Scientist: The target is the non-heme iron oxygenase ferredoxin subunit from Ottowia, possibly one domain of it: MNDWIAVATEGELFEGAAIAVTPIDDEIAIYKTEAGEVFATDNICTHDGHGRLCDGWLEGYEIECPLHQGRFDIRSGEATLAPCSDAIRSYAAKIEDGRVWLRLVD

The starting nanobody, numbered sequentially like the target, is: EVQLVESGGGLVQTGDSLRLSCAASGSISSHNIMAWFRQAPGKQRELVARVNGDGTTTYADFAKVRFTISRDTAKQTVYLQMSSLRPEDTAVYYCAVNIRARLYWGQGTQVTVSS

Backbone model:
Amino acid sequence: MNDWIAVATEGELFEGAAIAVTPIDDEIAIYKTEAGEVFATDNICTHDGHGRLCDGWLEGYEIECPLHQGRFDIRSGEATLAPCSDAIRSYAAKIEDGRVWLRLVD
Amino acid sequence: EVQLVESGGGLVQTGDSLRLSCAASGSISSHNIMAWFRQAPGKQRELVARVNGDGTTTYADFAKVRFTISRDTAKQTVYLQMSSLRPEDTAVYYCAVNIRARLYWGQGTQVTVSS
């Protein structure tokens, strides 16, 4: 589907922060950069299957898994630092009309 | 809500050791990164050390040799052992915890190292 779904209110997501949402079975992380841009990826790190990326260390466009310090690009889901090597899915996200919107499929 | 309380700061002499403590109240887990930062007069706040979610540690270059960070997970407390202190270490030291990619800060504890 190409439809946008509302998954949170804008006030739940601060600059330089992340939240997790579960609009489907899989947990999805939504990040907001210091500049106010929003991005979304799968929330579970591919290296170990346990690290929650929304609890990680966010620097620029990289999210670092809190457990083993692998990194992903939040825009594309590509792994950018070992031990992470497999990409995670990314999703379109935006803030509009005071809501955080997510598109699950292209 | 998480609150962080630092303690252990004070006035010491060059060469002394000092141990800072930071106790967190509220709901955190061992997976949340906890860290020490410092801010010297006229400078930007800088990372000193952090304890990662797997218990490994990361240090700024200036801290690698003289400072040790550790965590007591049961007490939700992080420590900074500082040795061979120098006047350049004079700063307010801040405890921080990373929750949902955002840092929450304590009030800071002053460390002053006299020559």
């Amino acid at each position: 589907m190409n439809d946008w779904i509302a998954v949170a209110t804008e006030g739940e997501l601060f600059e330089g922060a992340a939240i997790a949402v579960t609009p489907i079975d899989d947990e999805i992380a939504i990040y907001k950069t210091e500049a106010g841009e929003v991005f979304a990826t799968d929330n579970i790190c591919t290296h170990d299957g346990h690290g929650r990326l929304c609890d990680g260390w966010l620097e620029g466009y990289e999210i670092e898994c809190p457990l083993h310090q692998g990194r992903f690009d939040i825009r594309s889901g590509e792994a950018t630092l070992a031990p992470c090597s497999d990409a995670i899915r990314s999703y379109a996200a935006k803030i509009e009309d005071g809501r955080v919107w997510l598109r699950l499929v292209d | 809500e998480v609150q962080l309380v630092e303690s252990g700061g004070g006035l010491v002499q060059t060469g002394d050791s000092l141990r800072l403590s930071c106790a967190a109240s509220g709901s955190i887990s061992s997976h949340n990164i906890m860290a020490w930062f410092r801010q010297a007069p006229g400078k930007q706040r800088e990372l000193v050390a952090r304890v990662n979610g797997d218990g490994t540690t990361t240090y700024a270059d200036f801290a690698k040799v003289r400072f040790t960070i550790s965590r007591d997970t049961a007490k939700q407390t992080v420590y900074l052992q500082m040795s061979s202190l120098r006047p350049e270490d004079t700063a307010v030291y801040y405890c921080a915890v990373n929750i949902r990619a955002r840092l929450y800060w304590g009030q800071g504890t002053q460390v002053t190292v006299s020559s």

Colleague: All structures and effects here are computed predictions, assessed at the binding interface rather than measured.

Scientist: What does T56S, in the binder's CDR2, do in the first round?

Colleague: It ranks about level with the starting design, which remains the reference. Threonine and serine both just graze the target's Q69, so the missing methyl group seems to matter little here.

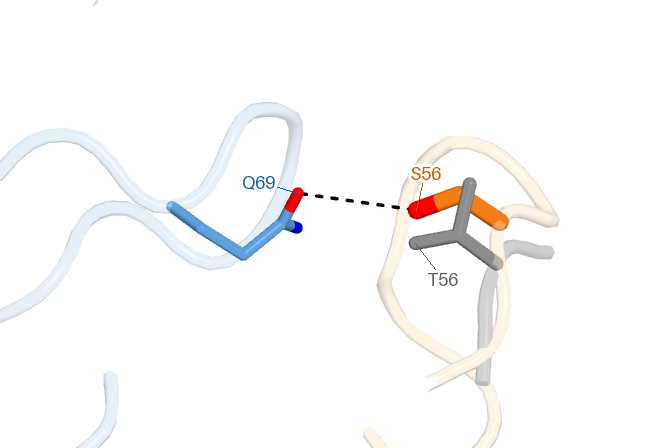
T56S beside the target's Q69, with the old side chain gray, the new one orange and target residues blue. Only one of the repeated predictions is pictured each time, with dashes for its possible hydrogen bonds; the description keeps to bonds found in a majority of the models.

Scientist: And D54R, in the same loop?

Colleague: Predicted affinity is essentially unchanged, so the reference stays. Both residues lie against the target's L67 and H68, and arginine adds a hydrogen bond to H68. Gains and losses elsewhere may cancel out, including the binder's R50 nearing the target's like-charged R71.

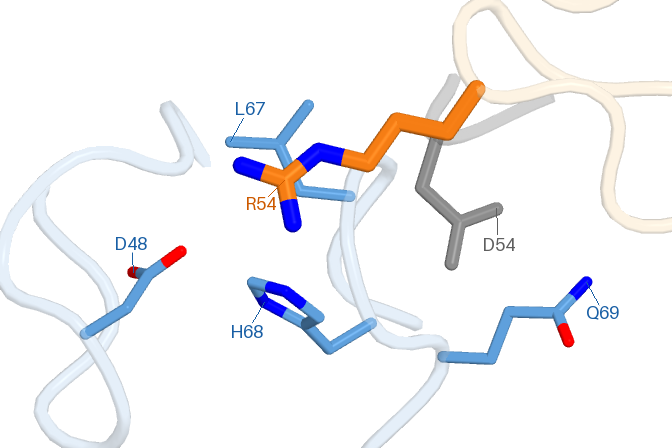
D54R with the target's L67, H68 and Q69.

Scientist: What about L103M, in CDR3?

Colleague: It is predicted to bind more weakly. Leucine rests against the target's W57, whereas the methionine variant cannot be placed reliably. A compact, branched side chain may suit that ring better than a flexible one.

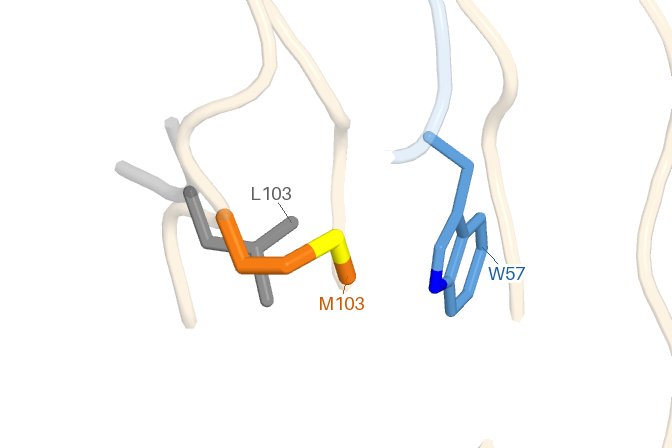
L103M with the target's W57.

Scientist: How does H31Y, in CDR1, compare?

Colleague: It ranks no differently, and histidine stays. Either ring leans on the target's L67, so the larger one brings no evident advantage.

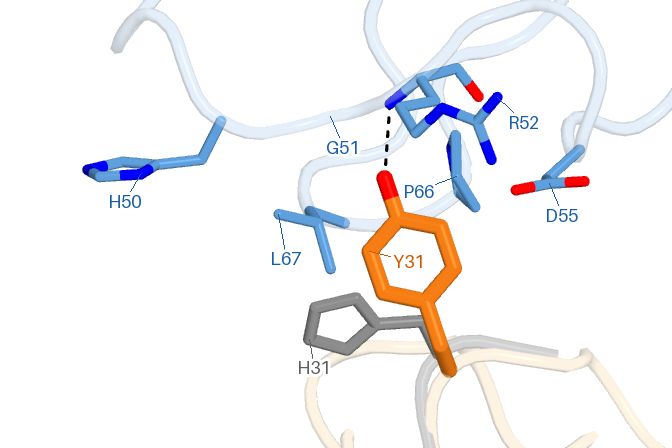
H31Y with the target's R52, D55, P66 and L67.

Scientist: What happens with D54Y, in CDR2?

Colleague: It is expected to enhance affinity and becomes the reference. Tyrosine keeps the contact with the target's L67 but gives up H68. An aromatic ring plausibly suits that leucine better than a carboxylate does. The binder's H31 also reaches the target's P66, and the hydrogen bond to that proline's backbone passes from the binder's G53 to its N52.

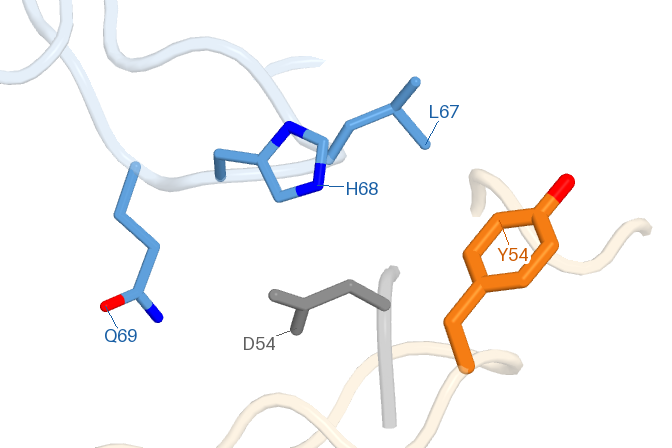
D54Y with the target's L67, H68 and Q69.

Scientist: And T58K, further along CDR2?

Colleague: That is predicted to bind much more tightly, so the reference now carries D54Y and T58K. Lysine trades threonine's hydrogen bond with the target's Q69 for a salt bridge to its E64, which apparently outweighs sitting near its positive R71. The binder also gains hydrogen bonds from its T57 backbone to the target's Q69, and from its N98 to the target's D55 backbone.

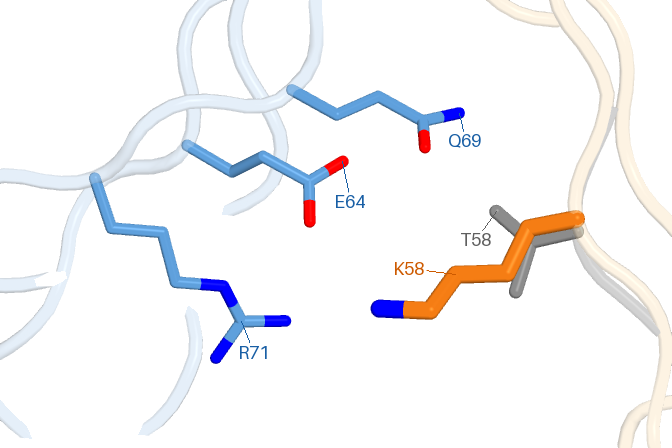
T58K with the target's E64, Q69 and R71.

Scientist: Where does N32Q, in CDR1, land?

Colleague: It is inferior by the score. Asparagine only brushes the target's D55, and the longer glutamine makes no lasting contact. So small a loss does little to explain the result.

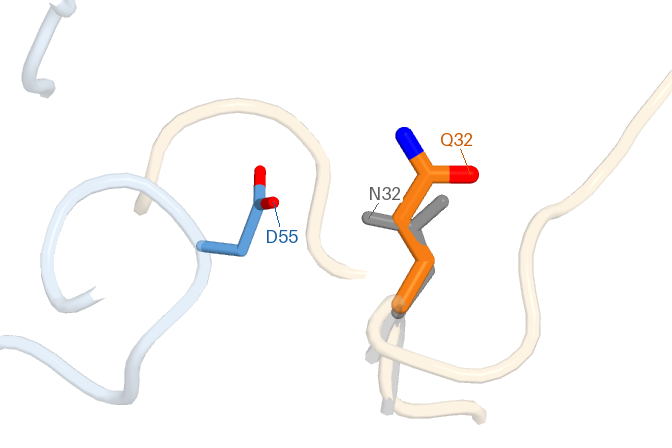
N32Q with the target's D55.

Scientist: What about N32R at that position?

Colleague: It ranks far worse. Arginine turns the light touch on the target's D55 into a salt bridge. However, the binder's neighboring H31, while gaining a hydrogen bond to D55, loses its packing against the target's R52, P66 and L67. The new pairing may come at the cost of the loop's fit.

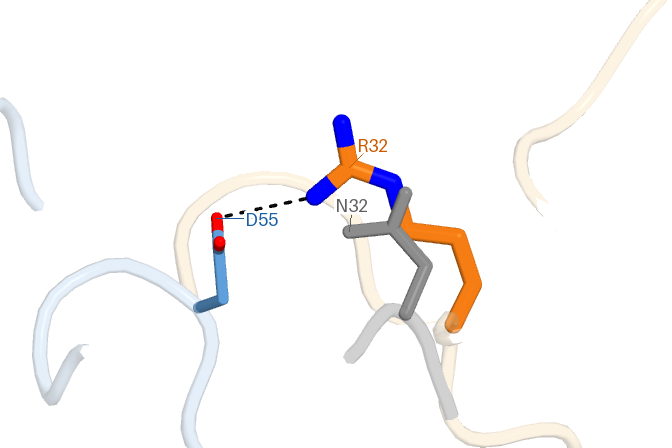
N32R with the target's D55.

Scientist: How does T56S fare on the current reference?

Colleague: This time it is expected to hurt. Threonine now hydrogen-bonds to the target's L67 backbone and sits against its Q69. Serine keeps only the bond, and the binder's N98 loses its link to the target's D55 backbone. The methyl group seems to count once this position is more closely engaged.

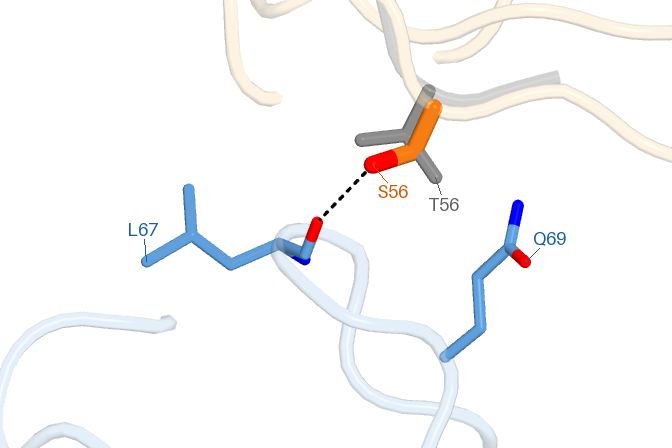
T56S with the target's L67 and Q69.

Scientist: What does R102W do in CDR3?

Colleague: A large drop in affinity is predicted. Both side chains lie against the target's F14 and A17, but the binder's A101 loses touch with the target's L58. The rigid ring might unsettle its neighbor, though the contacts hardly account for the size of the effect.

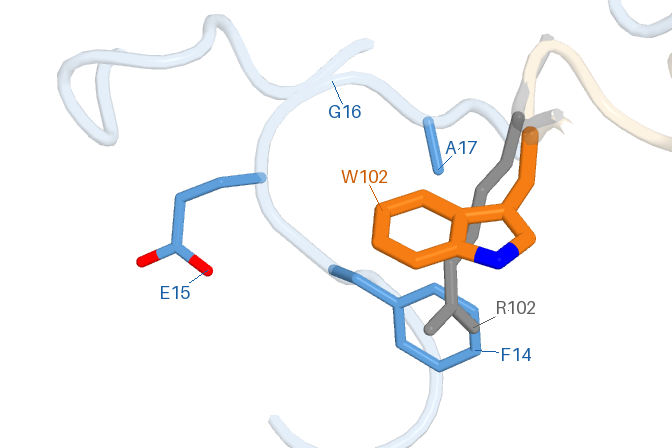
R102W with the target's F14, G16 and A17.

Scientist: And H31L, back in CDR1?

Colleague: By the score, it is far inferior. In this reference, histidine hydrogen-bonds to the target's backbone at H50 and R52, and nestles against its G51, R52, D55, P66 and L67. Leucine retains contact with R52, P66 and L67, but its side chain cannot hydrogen-bond, which probably explains the loss. The earlier tyrosine was tolerated in a design without those bonds.

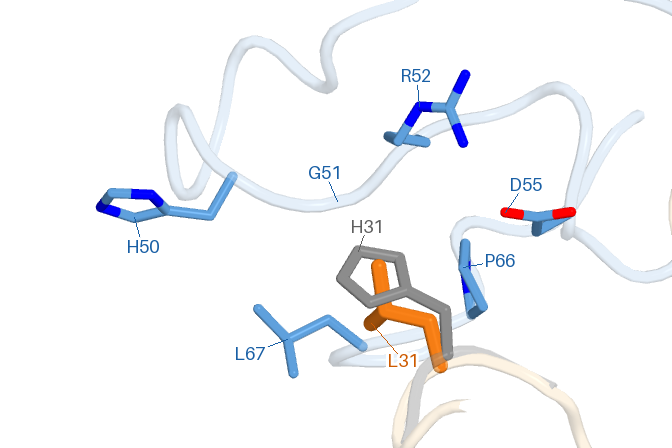
H31L with the target's H50, R52, D55, P66 and L67.

Scientist: What comes of Y54R, in CDR2?

Colleague: It is predicted to bind much more weakly. Tyrosine's contact with the target's L67 is given up, and the variant's placement is uncertain. Arginine only matched aspartate earlier, so both results fit a preference for an uncharged ring.

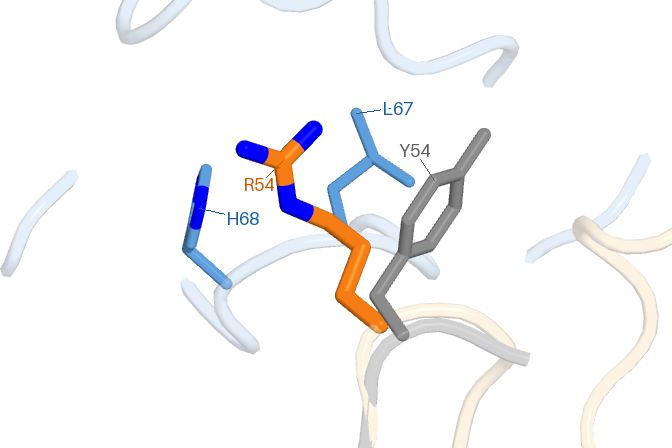
Y54R laid onto the earlier design's pose, with the target's L67 and H68.

Scientist: How about A101Q, in CDR3?

Colleague: That mutation is expected to hurt badly. Alanine tucks against the target's A17 and L58 and shares a backbone hydrogen bond with its C54. Glutamine yields no dependable binding geometry, perhaps because it is too large for the space.

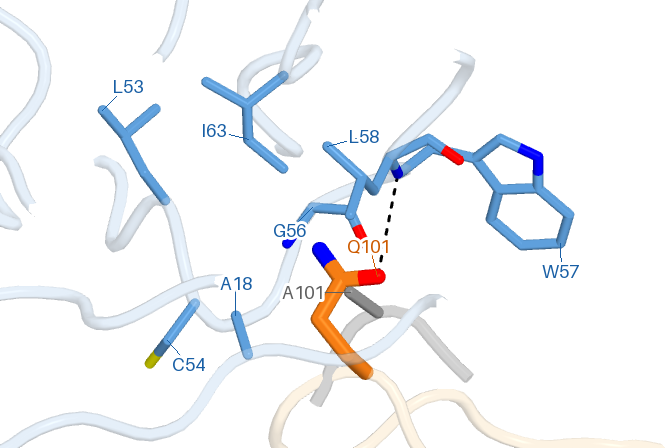
A101Q with the target's A18, C54, W57 and L58.

Scientist: And N98R, in that loop too?

Colleague: It ranks much worse. Asparagine hydrogen-bonds to the target's backbone at D55 and G56 while touching its W57. With arginine, the complex is not modelled convincingly. A short amide probably reaches that backbone in a way a long, charged chain cannot.

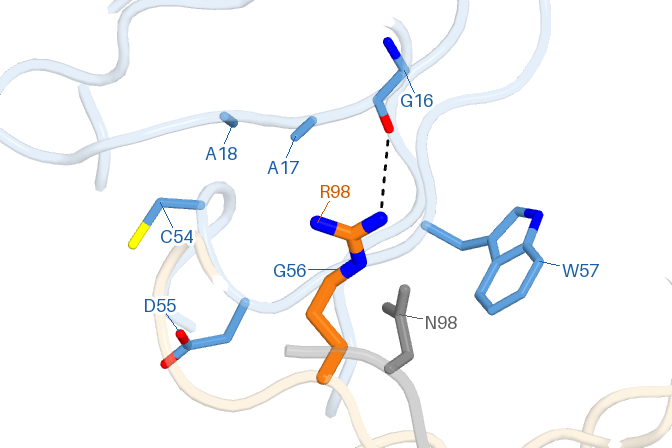
N98R with the target's D55, G56 and W57.

Scientist: What does CDR3 make of L103R?

Colleague: Affinity is expected to fall sharply. Leucine covers part of the target's W57, and the arginine variant has no trustworthy placement. Together with methionine, this suggests that both leucine's shape and its nonpolar character matter.

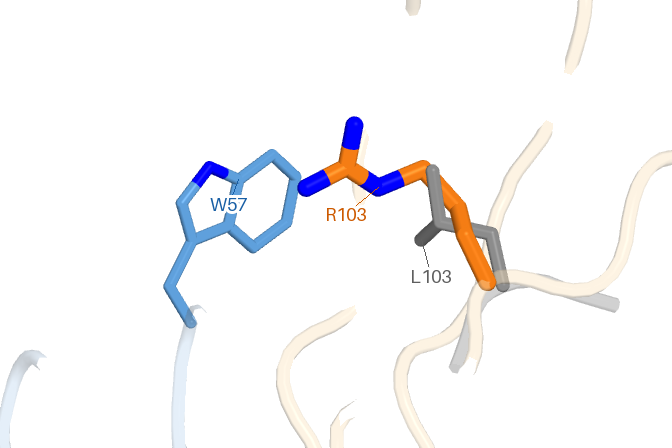
L103R with the target's W57.

Scientist: What about A101P, nearby?

Colleague: Much weaker binding is predicted, again without a reliable arrangement. Proline constrains the backbone and lacks an amide hydrogen, which could disrupt alanine's pairing with the target's C54 and its fit against A17 and L58. Like glutamine, it is also bulkier.

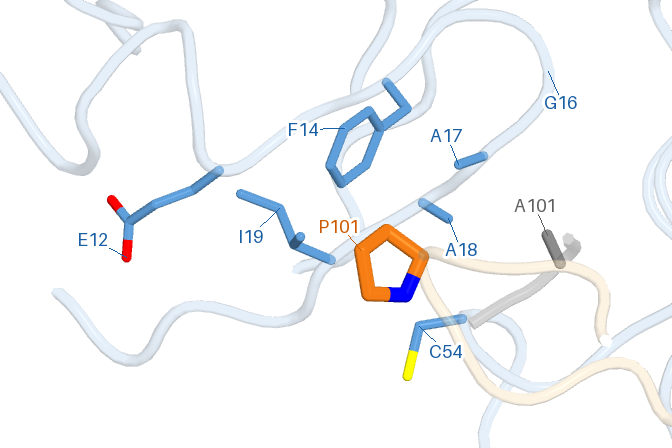
A101P laid onto the earlier design's pose, with the target's A17, A18 and C54.

Scientist: How does T56R fare in CDR2?

Colleague: It is greatly inferior by the score. Threonine bonds to the target's L67 backbone and contacts its Q69, while the arginine variant cannot be positioned with confidence. Given the serine result, this spot seems to want a small, branched side chain with a hydroxyl.

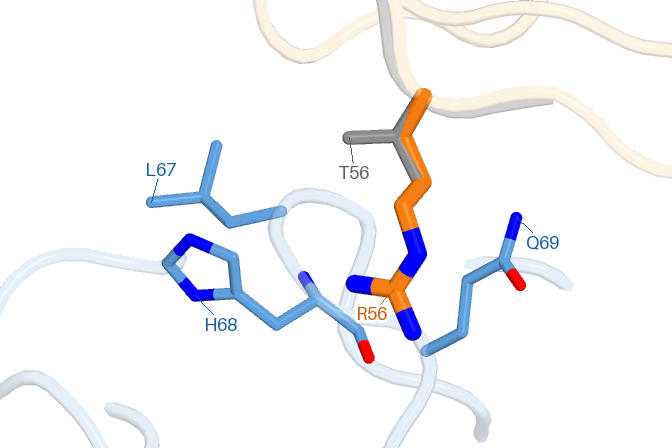
T56R laid onto the earlier design's pose, with the target's L67, H68 and Q69.

Scientist: And Y54D, restoring the original residue?

Colleague: It is expected to reduce affinity considerably. Aspartate touches the target's H68 as well as L67, and some contacts return around its P66 and Q69. But the binder's H31 loses its packing against the target's R52 and P66, and the binder's N52 loses its bond to the P66 backbone. Tyrosine thus appears to support its neighbors, even with K58 present.

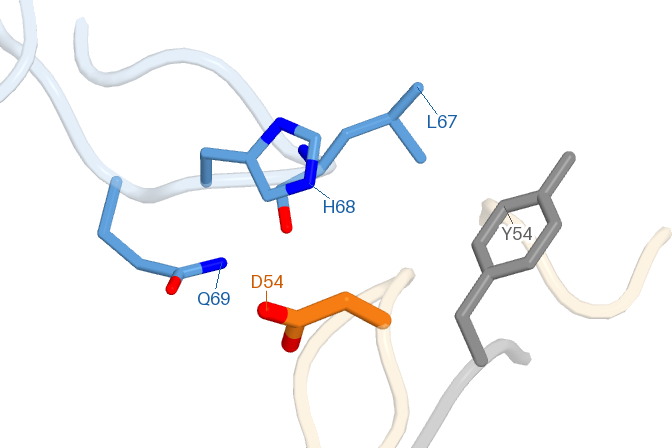
Y54D with the target's L67, H68 and Q69.

Scientist: Which design comes out best overall?

Colleague: The one with D54Y and T58K, which has a confidently modelled interface and is predicted to bind much more tightly than the start: EVQLVESGGGLVQTGDSLRLSCAASGSISSHNIMAWFRQAPGKQRELVARVNGYGTTKYADFAKVRFTISRDTAKQTVYLQMSSLRPEDTAVYYCAVNIRARLYWGQGTQVTVSS

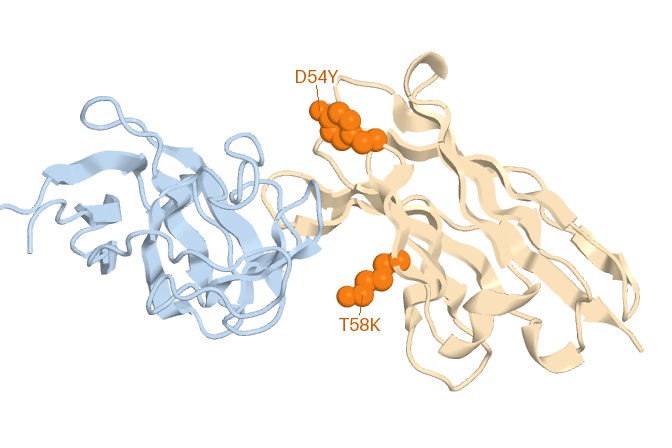
The final complex, with the target pale blue, the binder pale orange and the D54Y and T58K side chains as orange spheres.

Scientist: So what does this target want from a binder?

Colleague: The predictions favor close packing around the target's W57, supplied by the binder's I33, F37, R50, N98 and L103. They favor an aromatic ring at binder position 54 against the target's L67, and lysine at 58 joining R50 to pair with the target's E64. Exposed target backbone is served by the binder's short polar H31, N52, T56 and N98. Binder position 101 does best as a small alanine, and 102 prefers arginine to tryptophan.

They disfavor lengthening the binder's side chains at 32, 56, 98 or 101, replacing L103 with a longer, flexible chain, and removing H31's hydrogen bonds or T56's methyl group. A new salt bridge looks worthwhile only when the surrounding fit survives.